# Mutating a helical minibinder against a BolA-like protein

The target is a BolA-like protein from the spikemoss Selaginella moellendorffii.

Target sequence: MASWSPSSVRCSPLPPKRLRHPVASVMERKIREKLGADNVVVKDAYGDGEYLSISVVASVFQGKSKIDRQKMVYKAVWDEVKYQEHVIEQIRMETPEEASGLEQTHL

The binder is a 74-residue helical miniprotein.

Starting sequence: SIEELKKRIRELIKQLKKSDDRREKRRLVKAIRRIIKEIVEEAEREGSADFEEIEEALFNVLFEANLLYLDDDQ

This is the structural model for those sequences.
Amino acid sequence: MASWSPSSVRCSPLPPKRLRHPVASVMERKIREKLGADNVVVKDAYGDGEYLSISVVASVFQGKSKIDRQKMVYKAVWDEVKYQEHVIEQIRMETPEEASGLEQTHL
Amino acid sequence: SIEELKKRIRELIKQLKKSDDRREKRRLVKAIRRIIKEIVEEAEREGSADFEEIEEALFNVLFEANLLYLDDDQ
């Protein structure tokens, strides 16, 4: 009968409300893992958890159209977003070369 | 029922294509998202043999809705 510990701090985590702070972190991780992204930022655009802003820098975007890039990002986060009601308010998808501002004037 | 929910989604997409009002587009996209979530949850609960096909169809719906919403270049 020595398993009881009076010094045990009450660490009962409150059940998290869905789509708070962790949603952005989960989405960033999934995008980074699935696309091998160099940089990923997911923000709550208006502070209410309903509208998200996504910025991704990944070399896999090279040679891809804007629509193809969007599809790649949405596929990466589908496992998360299929249970959620948030809206993607803004999305930016660049290669590292585009993000660094290197000129690509190859006329 | 999933079929009834699919019919509602088609109607919402049609409305989204016609809309020029950003606030209305937000409302429509949110409604579509809610229905997608309901279909996913119902299909999982029923143990649908076609769950992966349903997911792919819903992904395409979400993707189309977001394209229509983000196509506002103002």

The site combines a helical face of the target, bearing Y74, W78 and several lysines, with a loop carrying E85, V87 and E89. Binder helix 3 lies mainly along that face, and helix 2 mainly along the loop. All structures and effects on binding here are computational predictions, not measurements. Each mutant is compared with the parent, the best design up to that point.

## R26V, F59Q, Y69H

Predicted binding is much weaker for this mutant. In the parent, R26 (helix 2) and Y69 (helix 3) both bond to target E89, while F59 (helix 3) lies against target Y74 and W78. The mutations remove a charge and shrink aromatic surface together. No reliable complex emerges, so the blame cannot be divided.

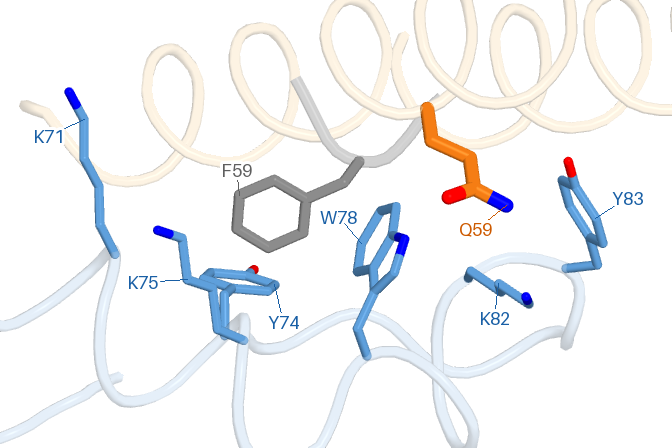
F59Q near target K71, Y74, K75 and W78, with the old side chain gray, the new one orange and target residues blue. Only one of the repeated predictions is pictured each time, with dashes for its possible hydrogen bonds; the text counts only contacts that most of the models share.

## N66G

This helix 3 mutation is predicted to be beneficial. N66 rested against target Y74, whereas G66 hydrogen bonds to target Q70 through its backbone. Binder I36 and L67 also gain contact with target W78 and I67, respectively, although F63 leaves I67. Glycine usually costs helix stability, but here it may allow a closer fit. This mutant becomes the parent.

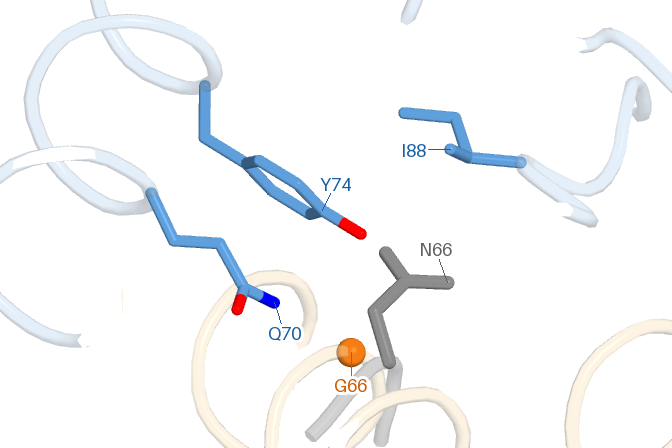
N66G with target Q70, Y74 and I88.

## K30V, E55F, L67N

Together these are predicted to be strongly deleterious. K30 (helix 2) loses its salt bridge to target E50, and position 67 (helix 3) lets go of target I67. On helix 3, F55 trades the salt bridge with target K82 for packing around Y74 and W78. The binder shifts, and its R22 and R26 part from target E89, a loss the new packing apparently cannot offset.

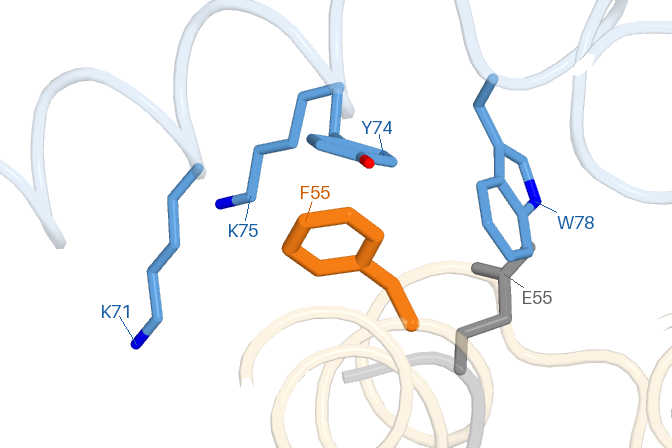
E55F with target K71, Y74, K75 and W78, the old binder overlaid on the new pose.

## E55D

Shortening this acid makes predicted binding much weaker. E55 formed a salt bridge with target K82, while D55 instead touches and hydrogen bonds to target W78. The charge is unchanged, so the likely problem is reach in this particular parent.

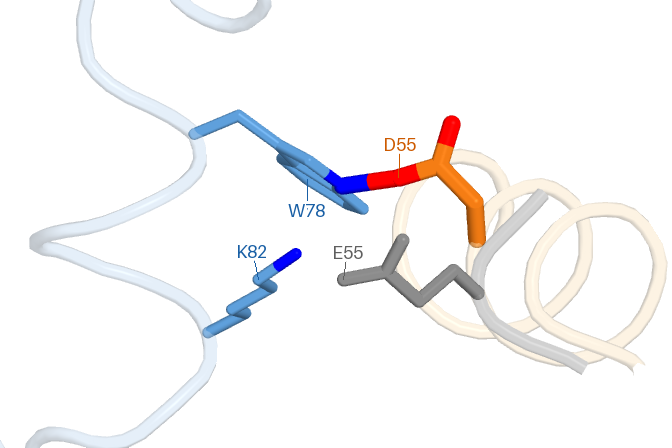
E55D with target W78 and K82.

## R26E, R34F, K37R

These helix 2 mutations are predicted to be very harmful. The parent's R26 pairs with target E89, while R34 and K37 meet target E85. The mutant has no dependable pose to inspect, but putting a negative charge beside E89 is a plausible cause.

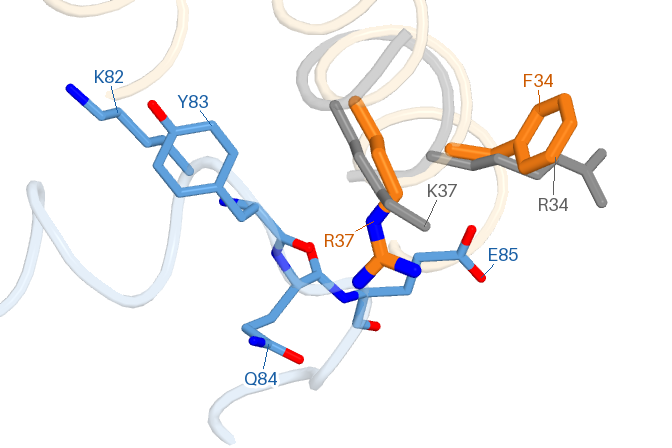
K37R and R34F overlaid on the parent's pose, near target K82, Y83, Q84 and E85.

## R33N, F51Y, D73Q

Predicted binding is stronger with this trio. On helix 2, R33 hydrogen bonded to the target backbone at V81, Q84 and H86; the shorter N33 keeps the H86 bond and still touches E85. Binder Y51 (helix 3) now grazes target K82 and Y83, and Q73, in the terminal loop, brushes target E89. Removing an acid near E89 may help, though no mutation is isolated. All three carry forward.

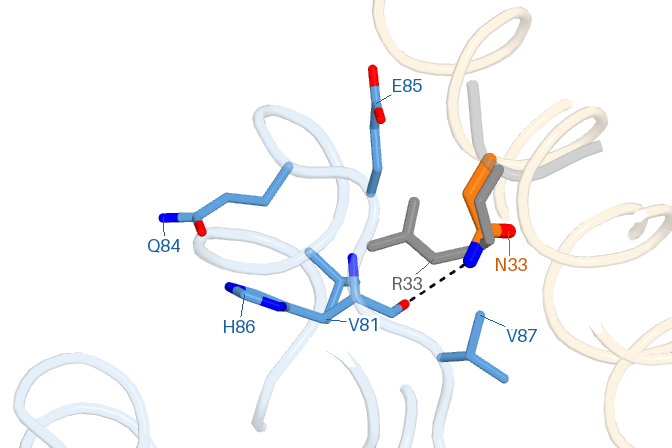
R33N with target V81, Q84, E85, H86 and V87.

## N33H, Y51A, F59M

This combination is predicted to be deleterious. Binder H33 lacks the bond to the target H86 backbone, and A51 no longer reaches the target. M59 keeps target Y74, K75 and W78 but misses K71, perhaps because it lacks a ring's breadth. A new salt bridge from binder E44 to target K82 does not make up the difference.

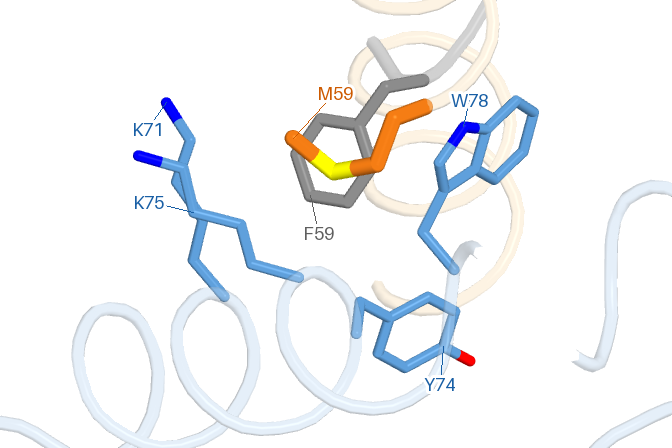
F59M with target K71, Y74, K75 and W78.

## F59Y, F63K, Y69F

Changing these helix 3 aromatics leaves predicted binding far weaker. F59 and F63 normally cover target K71 and Y74, and Y69 hydrogen bonds to target E89. No convincing pose is found. Possible reasons are that K63 brings positive charge near K71 and that F69 has no hydroxyl to donate.

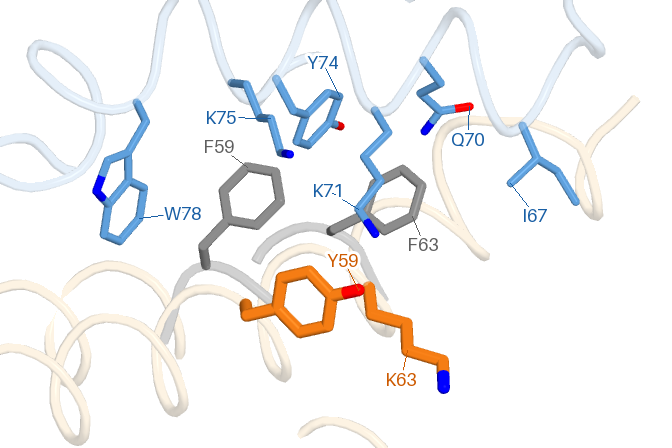
F59Y and F63K overlaid on the parent's pose, near target I67, Q70, K71, Y74, K75 and W78.

## L67V

This small change is predicted to be highly deleterious. Binder L67 packs against target I67, and with valine the complex cannot be placed reliably. Valine is shorter and, being branched next to the backbone, less suited to a helix. Either could matter, and the earlier L67N also lost this contact.

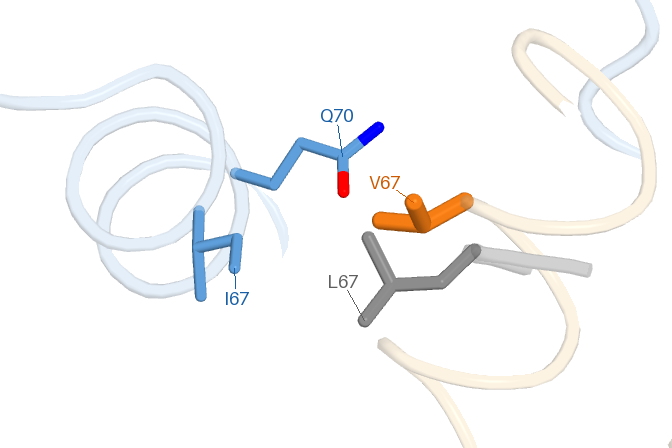
L67V with target I67 and Q70.

## R26M, I36P, L62V

Predicted binding is much weaker here. Binder M26 packs against target Y46 and Y51 but cannot form a salt bridge with E89. V62 (helix 3) keeps target W78 and loses Y74. P36 gives up W78, and proline probably distorts helix 2, which would fit neighboring E44 losing its hydrogen bond to target Y83.

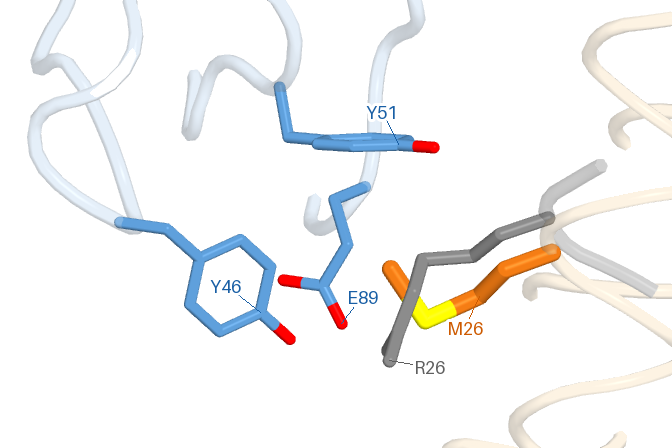
R26M with target Y46, Y51 and E89.

## E3P, E55D, L62H

This set is predicted to be helpful. Binder P3, in helix 1, stays clear of the target. H62 retains leucine's contacts with target Y74 and W78 and adds V81, so its ring may fill the space better. D55 now keeps both the W78 hydrogen bond and the K82 salt bridge, unlike in the earlier E55D mutant, suggesting that its effect depends on its surroundings. The credit cannot be split, and all three enter the parent.

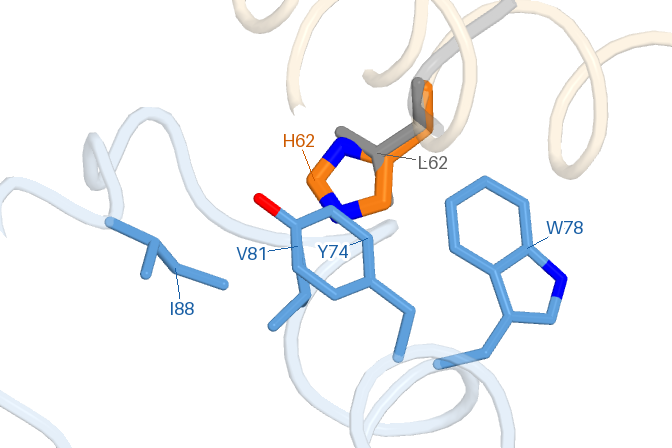
L62H with target Y74, W78, V81 and I88.

## Y51L, F63I, Q73R

These mutations are predicted to be very harmful. In the current parent, binder Y51 hydrogen bonds to target K82, and Q73 to the target I91 backbone. Neither replacement holds a steady contact. Binder I63 also loses target Q70, while F59 slips off target K71, so the helix 3 face probably fits less well.

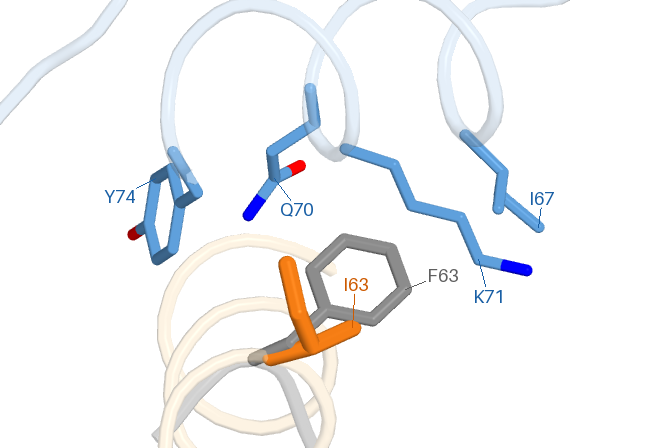
F63I with target I67, Q70, K71 and Y74.

## K6L, D20K, D72A

The predicted effect is neutral. Binder position 6 is in helix 1, positions 20 and 72 are in loops, and none engages the target steadily before or after. The bond from binder G66 to target Q70 disappears, suggesting it is dispensable. The parent stays.

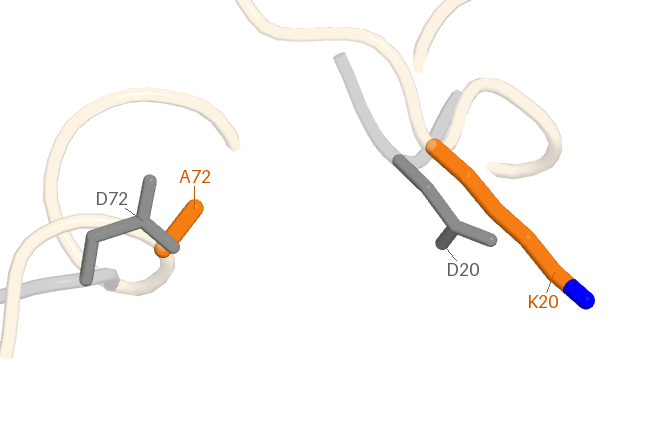
D72A and D20K, with no target residue close enough to draw.

## R22S, F59M, L70M

Predicted binding is far weaker for this mutant. R22 (helix 2) held target E89 by both side chain and backbone, and serine reaches neither. Binder M59 loses target K71 and Y74. M70 (helix 3) extends leucine's contact with target I91 to E89 and Q90, but that seems a poor exchange.

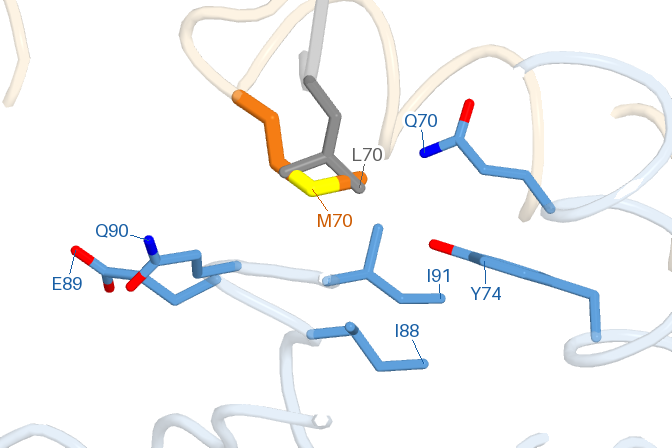
L70M with target Q70, Y74, I88, E89, Q90 and I91.

## K7A, R22L, L70H

This mutant is predicted to be deleterious. Binder position 7, in helix 1, is outside the interface. H70 adds packing and a hydrogen bond to the target I88 backbone, but L22 abandons target E89. As with R22S, losing the arginine is a reasonable suspect, though it is never tested alone.

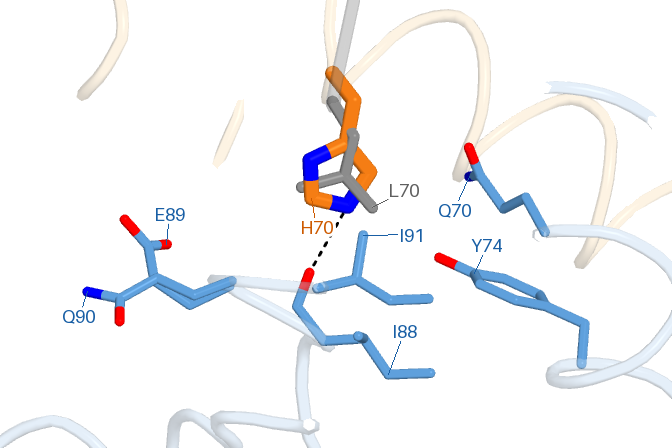
L70H with target Q70, Y74, I88, E89, Q90 and I91.

## V29D, N33H, L58Y

The three together are predicted to be severely harmful. In the parent, V29 (helix 2) meets target V87, N33 bonds to target H86, and L58 (helix 3) meets target W78. No trustworthy pose remains. Aspartate would put charge against a hydrophobic residue, and tyrosine may crowd W78.

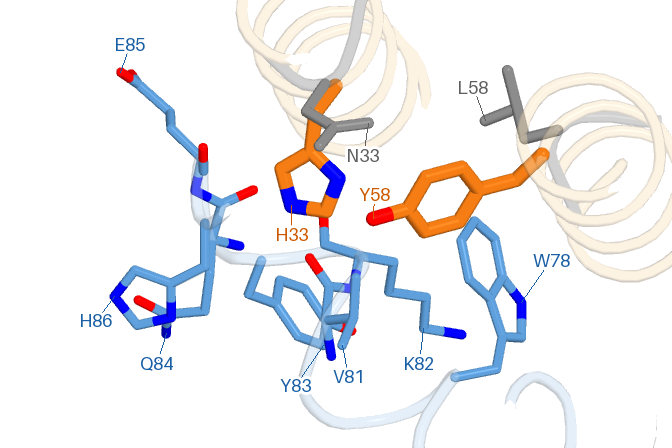
N33H and L58Y overlaid on the parent's pose, near target W78, V81, K82, Y83, Q84, E85 and H86.

## N33L, D55N, Q73N

These are predicted to be harmless, though no improvement. Binder L33 swaps the bond to target H86 for packing on V87. N55 hydrogen bonds to target W78 and K82 without a charge, and N73 loses target I91. The new contacts may balance the losses, and the parent is kept.

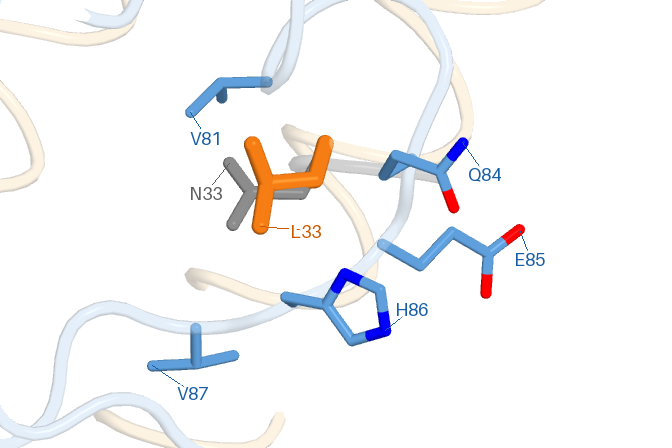
N33L with target V81, Q84, E85, H86 and V87.

## What this target wants

The best design carries E3P, R33N, F51Y, E55D, L62H, N66G and D73Q. Its predicted binding is much stronger than the starting design's, with a confidently modelled interface.

Final sequence: SIPELKKRIRELIKQLKKSDDRREKRRLVKAINRIIKEIVEEAEREGSADYEEIDEALFNVHFEAGLLYLDDQQ

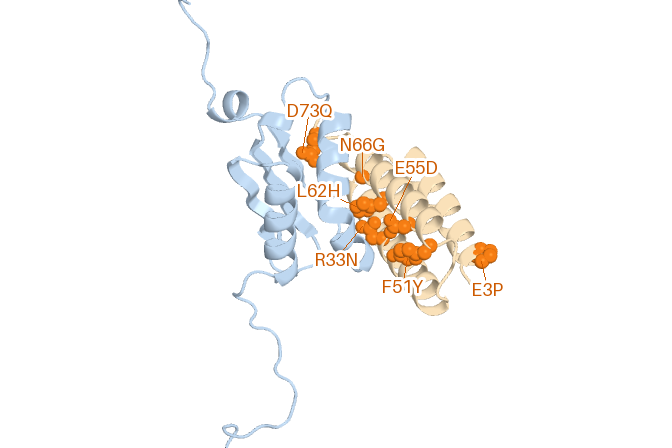
The final complex, with the target pale blue, the binder pale orange and side chains changed from the start as orange spheres.

On helix 3, the predictions favor broad packing over target K71, Y74 and W78: phenylalanine at binder positions 59 and 63, leucine at 58 and histidine at 62, with I36 joining from helix 2. The clearest evidence, from single mutations, favors glycine over asparagine at 66 and leucine over valine at 67.

Against the target's acidic residues, they favor positive charge, with binder R22 and R26 at E89 and K30 at E50. Binder V29 and Y69 cover target V87, and Y69 also hydrogen bonds to E89. Target K82 appears to suit polar partners at binder positions 51 and 55, though 55 need not be charged. Position 33 accommodates asparagine or leucine.

The predictions argue against removing the arginines facing E89, shrinking the aromatic face, placing charge on hydrophobic contacts or putting proline within helix 2. Most of those warnings come from combined mutations, so they are firmer as a pattern than for any single residue.